# A two-helix minibinder against a DUF2716 protein

We start with a 66-residue minibinder that lays two helices across a DUF2716 domain-containing protein from Actinomycetes.

Target: MATRAYQELRGEATRVWDAFYAMFDFRPSMHRFPAIVEPTPSVTWSLTHLDDDPTEAGLDRLTQVVRDGFASLVGEGSLLCLDWQHPCYRVWPSLVGPENLDPPGRPGWPLSPYPDGDYHIYLAEDLRFGCFGHPWESSLCVFGAELLDMVAADLHPVLRHVIRRDGRPVTA

Starting design: MMTKEEFKLYLLPHLLEKIGKSAKRFENRIVRLRANGGTKEDYERAADDFVRNVSKKIDYYLYEIS

Predicted complex (target, then binder):
Amino acid sequence: MATRAYQELRGEATRVWDAFYAMFDFRPSMHRFPAIVEPTPSVTWSLTHLDDDPTEAGLDRLTQVVRDGFASLVGEGSLLCLDWQHPCYRVWPSLVGPENLDPPGRPGWPLSPYPDGDYHIYLAEDLRFGCFGHPWESSLCVFGAELLDMVAADLHPVLRHVIRRDGRPVTA
Amino acid sequence: MMTKEEFKLYLLPHLLEKIGKSAKRFENRIVRLRANGGTKEDYERAADDFVRNVSKKIDYYLYEIS
């Protein structure tokens, strides 16, 4: 029997957000950054040059790298895809495919790993690794040793501009 | 200390800048769809994404000034 690649969290979303707020000290802001206590290890890149690229090639490559990294780490398991103030989802990457789209023509994933108007967060079920997209800073924080080991080498050529490591600004 | 009205006016240019980027991204997507022969569904998705993106930014601004 076919199953959907993702499903909305609904009532469970409240418990997930409570845990996220508490663990990461999440403080949304349009003008103060970062909005979380960025964990160790973590790397935060600026996305501004990708946002300005009319081809979207960098955003597409970033998306591929992050999703493939998560798929490798979770296997047949799932991750949480959080969209602040909007419906949030559990996703099973192993089930993402043309046969699981609903409606037809929709992306296989319910939201991008980079911010698109609000915070977008991909998060391990146990909160140990993930990525945090800040829409106002135009940045992506990738955290957790397991995920960084999978993706950082491929992300760096695309993203290039590191602004923080382990929550600390990169200085000259 | 900034008043609530001053804070609203302080943040409004930030909102307008981000909405402007949303509009530019939409224009770029439409140009590519015209060049590459996009389907009706492609145009509808681009429009839906634009509206959703702008709506999220407005909702965030309203949250911030509340």

The first helix runs from the target's Met30 and His31, past Trp136, to an acidic loop around Glu56. The second crosses the target's Asp116 loop and settles against Trp84 and Trp136. Every structure and binding effect here is computed, not measured.

## Polar contacts along the helices

Problem: Binder Asn28 rests against target Pro54. What is your verdict on N28D: a help, a hindrance, or neither?

Solution: A large predicted hindrance, leaving no reliable binding pose. The shape hardly changes, so the likely trouble is negative charge near the target's acidic loop.

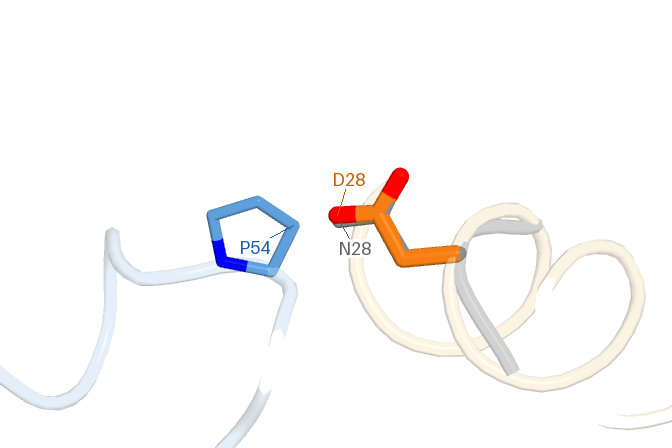
N28D overlaid on the earlier pose beside target Pro54, with the old side chain gray, the new one orange and target residues blue. In every panel, a dashed line is a polar contact in that particular model; the text counts only contacts that most of the models share.

Problem: Binder Arg52 forms a salt bridge with target Asp116. Is the R52N variant worse at binding than the best design so far?

Solution: Yes, it is predicted to be far worse, with no dependable placement. Short, neutral asparagine cannot supply a charge pairing that this design may rely on.

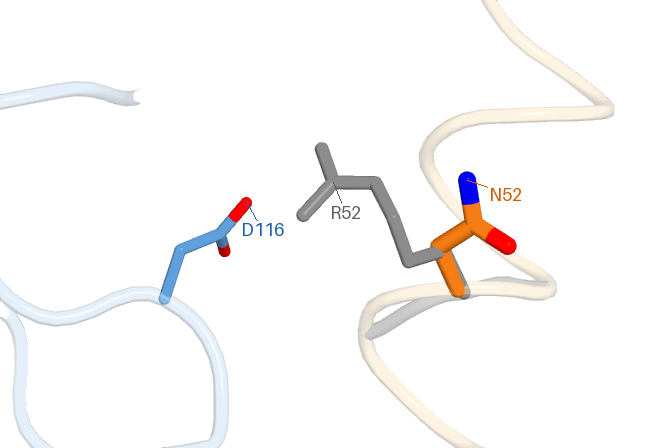
R52N overlaid on the earlier pose, with target Asp116.

Problem: Binder Lys56 pairs with target Asp83, hydrogen-bonds to His120 and lies along His86, Gly117 and Asp118. Binder Tyr61 touches target Met30. What should we expect from K56Y with Y61F?

Solution: Binding is likely much impaired, and the pose is uncertain. A bulky neutral ring may suit the lysine's acidic niche poorly, though neither substitution is tested alone.

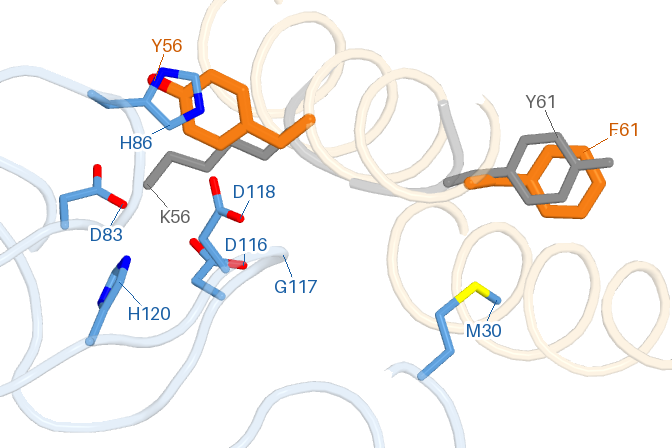
K56Y and Y61F, with target Met30, Asp83, His86 and His120.

## Around the target's tryptophans and Asp83

Problem: Binder Lys18 lies on target Trp136 and hydrogen-bonds to Ser138 and the Pro135 backbone. Binder Tyr60 sits among target Ser29, Met30, Trp84, Tyr119 and Trp136. Do K18F and Y60N together help, hinder, or neither?

Solution: Neither, really, in the prediction. Phe18 keeps only the Trp136 contact, while Asn60 touches both target tryptophans and hydrogen-bonds to Asp118 and Trp136. Gains and losses may cancel, and we keep the starting design.

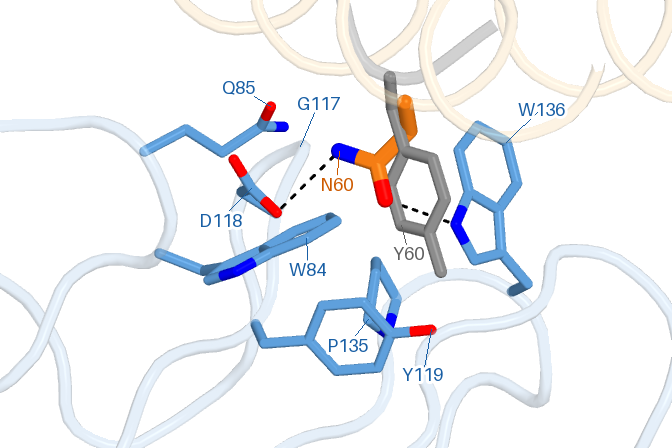
Y60N, with target Trp84, Asp118, Tyr119 and Trp136.

Problem: Return to binder Lys56, paired with target Asp83. Does K56R bind worse than the best design so far?

Solution: Yes, the prediction is worse. Arginine keeps that bridge and hydrogen-bonds to target His86, but leaves Gly117, Asp118 and His120. Binder Arg52 also loses its bridge to target Asp116, so the broader head group may unsettle its neighbours here.

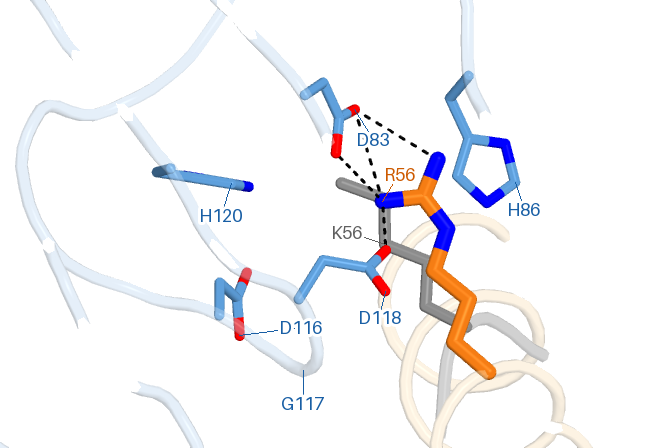
K56R, with target Asp83, His86, Asp116 and His120.

## The acidic loop

Problem: Binder Arg25 bridges to target Glu56 and hydrogen-bonds to Tyr114. How is R25E expected to fare?

Solution: Likely far worse, with no trustworthy pose. Reversing the charge probably turns attraction into repulsion.

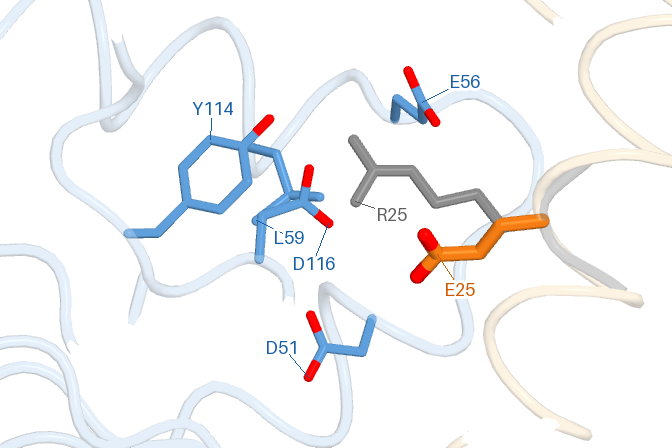
R25E overlaid on the earlier pose, with target Glu56, Tyr114 and Asp116.

Problem: Binder Arg29 only grazes target Glu56. Is R29Q a help, a hindrance, or neither?

Solution: A major hindrance in the prediction, which finds no firm placement. So faint a contact does not explain this, although longer-range attraction to the acidic loop might.

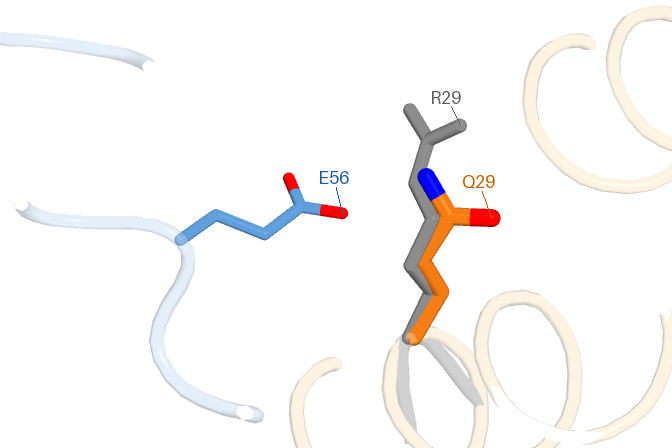
R29Q overlaid on the earlier pose, with target Glu56.

Problem: R29Y replaces the same arginine, while D59S replaces a binder aspartate that brushes target Gln85 and His86. Is this variant worse?

Solution: Yes, far worse as modelled, and the pose is unresolved. Both replacements of binder Arg29 remove positive charge, a plausible shared cause, but D59S could contribute.

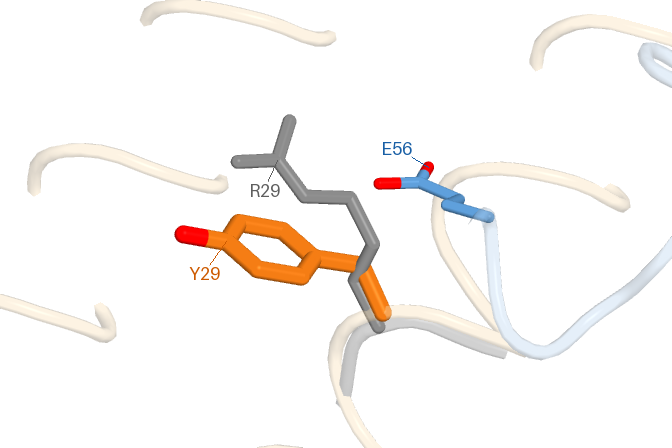
R29Y overlaid on the earlier pose, with target Glu56.

## The Met30 and Trp84 surface

Problem: Binder Leu11 leans on target Met30, and binder Tyr63 on target Trp84. What outcome do you expect for L11V with Y63P?

Solution: Binding is likely greatly impaired, with no convincing pose. Valine shortens a hydrophobic contact, while proline removes an aromatic ring and may distort the helix. Either could be responsible.

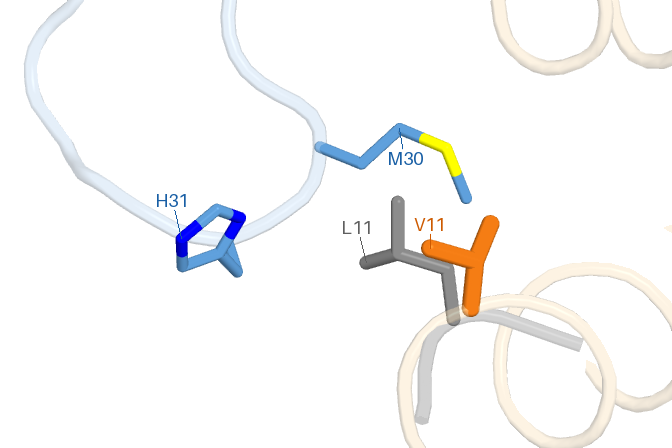
L11V overlaid on the earlier pose, with target Met30 and His31.

Problem: Binder Tyr60 lies against target Trp84 and Trp136, and binder Tyr63 also touches Trp84. Your verdict on Y60N with Y63W?

Solution: A large predicted help, making this the best design so far. Asn60 hydrogen-bonds to target Asp118 and Trp136, and Trp63 spans target Pro28 and Trp84. Binder Glu64 gains a hydrogen bond to target Ser29, while binder Arg52's bridge proves dispensable here. A smaller polar residue and a broader ring may fit well together, but we cannot divide the credit. Both are carried forward.

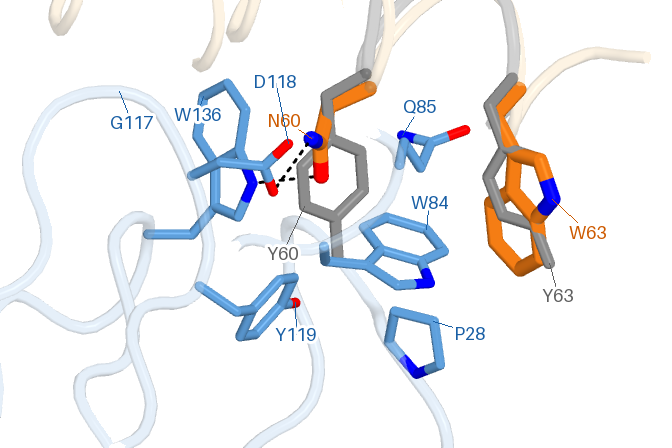
Y60N and Y63W, with target Pro28, Trp84, Asp118 and Trp136.

## Beside the Asp116 loop

Problem: Binder Arg45 has no lasting target contact, and binder Lys56 still pairs with target Asp83. Is R45H with K56R worse than the best design so far?

Solution: No, they are predicted to be comparable, and we keep neither substitution. His45 stays clear, while Arg56 holds target Asp83 and hydrogen-bonds to His86. Arginine may cost less now because the binder's Arg52 bridge is already gone, though R45H clouds the comparison.

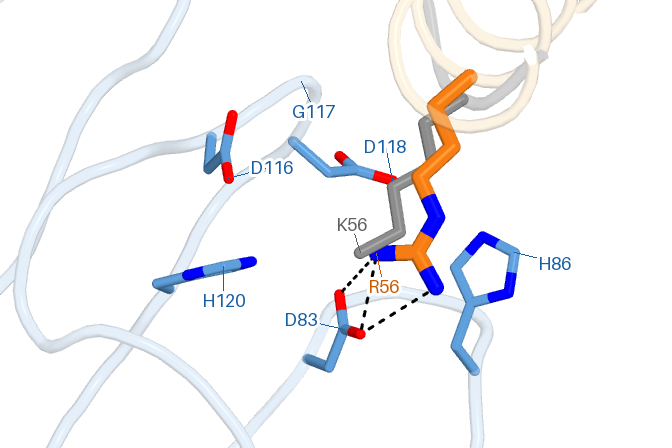
K56R, with target Asp83, His86 and Gly117.

Problem: Binder Asn53 hydrogen-bonds to target Asp116, and binder Asp59 skims target Gln85 and His86. What is expected of N53R with D59G?

Solution: Likely comparable binding, so nothing is adopted. Binder Arg53 and Arg52 both bridge to target Asp116, and Gly59 makes no persistent contact. The gains may be offset by glycine's flexibility or by the loss of a bridge between binder Arg29 and target Glu56.

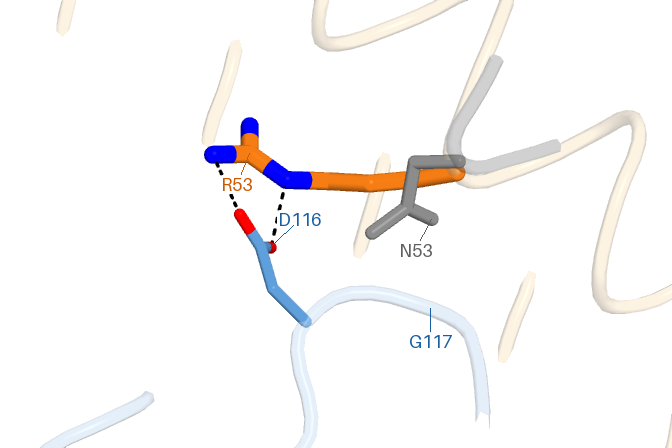
N53R, with target Asp116 and Gly117.

## The two ends of the interface and its centre

Problem: Binder Arg32 bonds to target Glu56 and the Pro54 backbone. Binder Glu64 hydrogen-bonds to target Ser29 and the Met30 backbone. Are R32E and E64N a help, a hindrance, or neither?

Solution: A severe predicted hindrance, with no settled pose. Glu32 probably repels the target's acidic loop, and Asn64 may fall short of its partners.

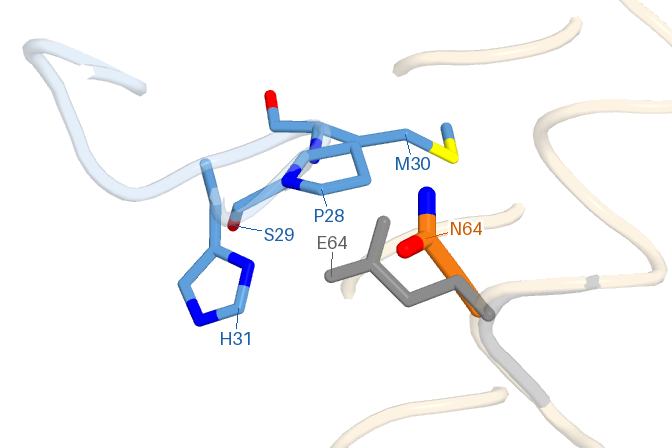
E64N overlaid on the earlier pose, with target Ser29 and Met30.

Problem: Binder Lys18 lies on target Trp136, hydrogen-bonding to its backbone and to Ser138. Is K18L, combined with R32E at the acidic loop, worse?

Solution: Yes, far worse by prediction, with no credible placement. Leucine cannot make those hydrogen bonds, but neither could phenylalanine in an earlier, comparable variant. Suspicion falls on R32E, although it is never tested alone.

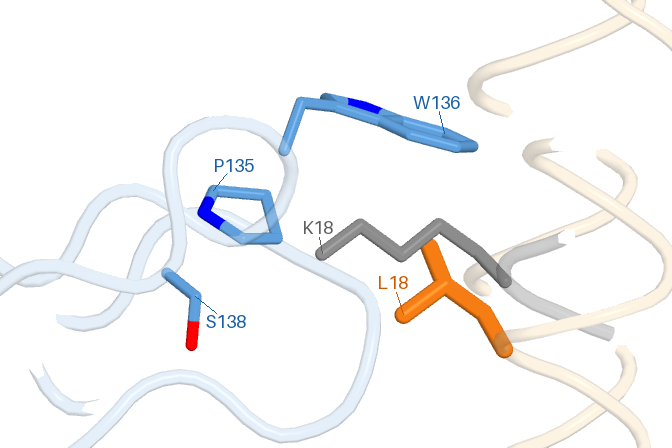
K18L, with target Pro135, Trp136 and Ser138.

Problem: Binder Lys4 makes no regular target contact, while binder Asn60 hydrogen-bonds to target Asp118 and Trp136. What do you expect from K4R with N60Q?

Solution: Likely about the same binding, and neither is kept. Arg4 stays away from the target. Gln60 trades target Asp118 for Tyr119 and reaches Met30, suggesting that either amide can fit.

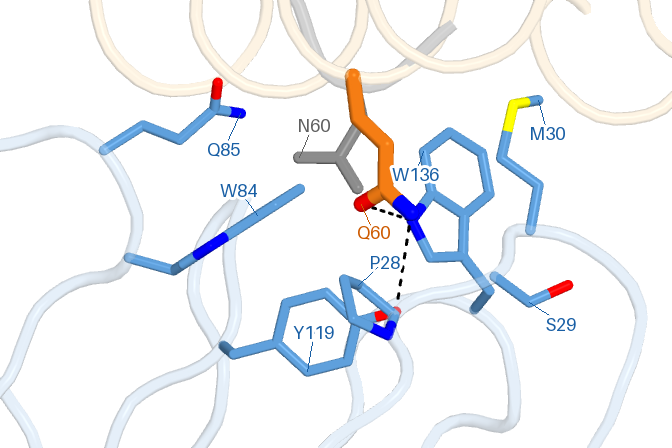
N60Q, with target Met30, Trp84, Tyr119 and Trp136.

Problem: Binder Glu64 touches target Ser29 and Met30 and hydrogen-bonds to both. Does E64D help, hinder, or neither?

Solution: It is predicted to hinder. Aspartate holds target Met30 but loses Ser29. The charge is unchanged, so reach probably matters.

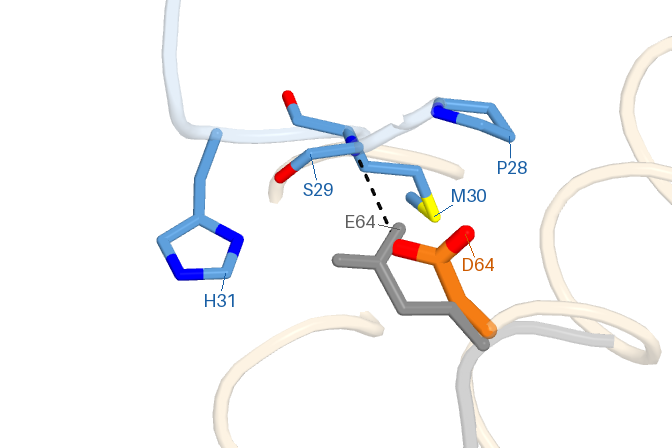
E64D, with target Ser29 and Met30.

Problem: Binder Lys57 lies against target Gly117 and Trp136. Is K57F worse than the best design so far?

Solution: No, it is predicted to be better, and we carry it forward. Phe57 keeps both contacts, adds target Pro135 and makes a backbone hydrogen bond with Gly117. A ring probably covers this nonpolar patch better than lysine does, even though binder Arg25 loses its bonds to target Glu56 and Tyr114.

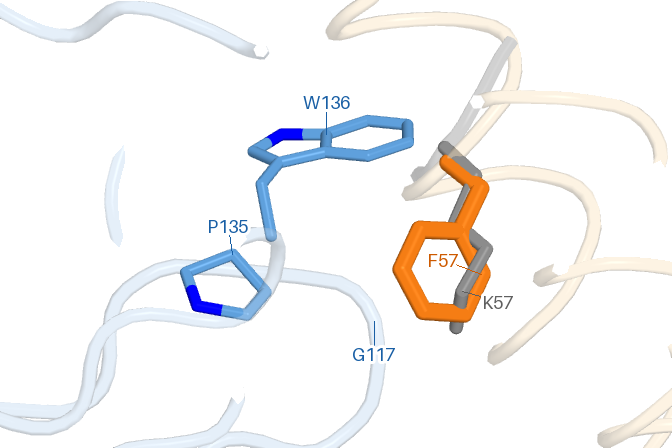
K57F, with target Gly117, Pro135 and Trp136.

Problem: Binder Asn53 now hydrogen-bonds to both the side chain and backbone of target Asp116. What is the expected outcome of N53T?

Solution: Likely comparable, so asparagine stays. Threonine loses the backbone bond but still hydrogen-bonds to target Asp116 and nestles against it, which seems sufficient.

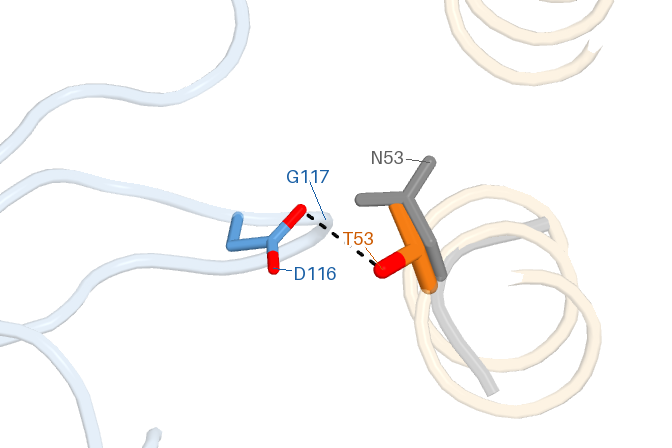
N53T, with target Asp116 and Gly117.

## What this target wants

The best design overall carries K57F, Y60N and Y63W, and is predicted to bind far better than the start, in a confidently modelled pose.

Final design: MMTKEEFKLYLLPHLLEKIGKSAKRFENRIVRLRANGGTKEDYERAADDFVRNVSKFIDNYLWEIS

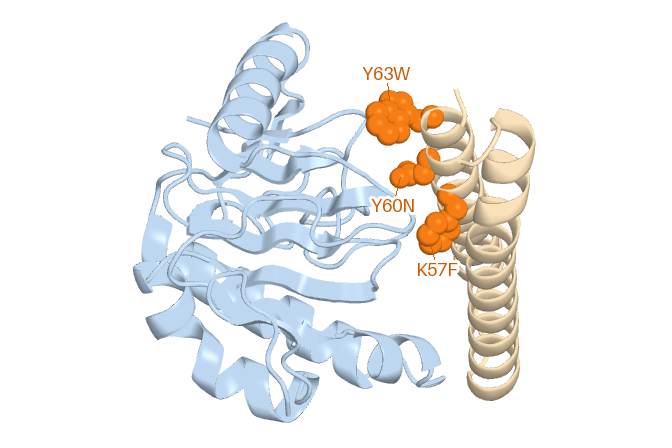
The final complex, with the target pale blue, the binder pale orange and side chains that differ from the start as orange spheres.

The predictions favor aromatic rings at binder positions 57 and 63, covering target Pro135 and Trp136 on one side and Pro28 and Trp84 on the other. Between them, position 60 accepts a hydrogen-bonding amide. Binder Glu64 has the reach for target Ser29, Lys56 suits the Asp83 niche, and Leu11 covers Met30. Position 53 accepts several polar partners for target Asp116.

Facing the target's acidic loop, the predictions favor arginines at binder positions 25, 29 and 32, with neutral asparagine at 28. Avoid adding negative charge there or shortening Glu64, and be wary of a ring at 56, proline at 63, or removing Arg52, even when a contact looks minor.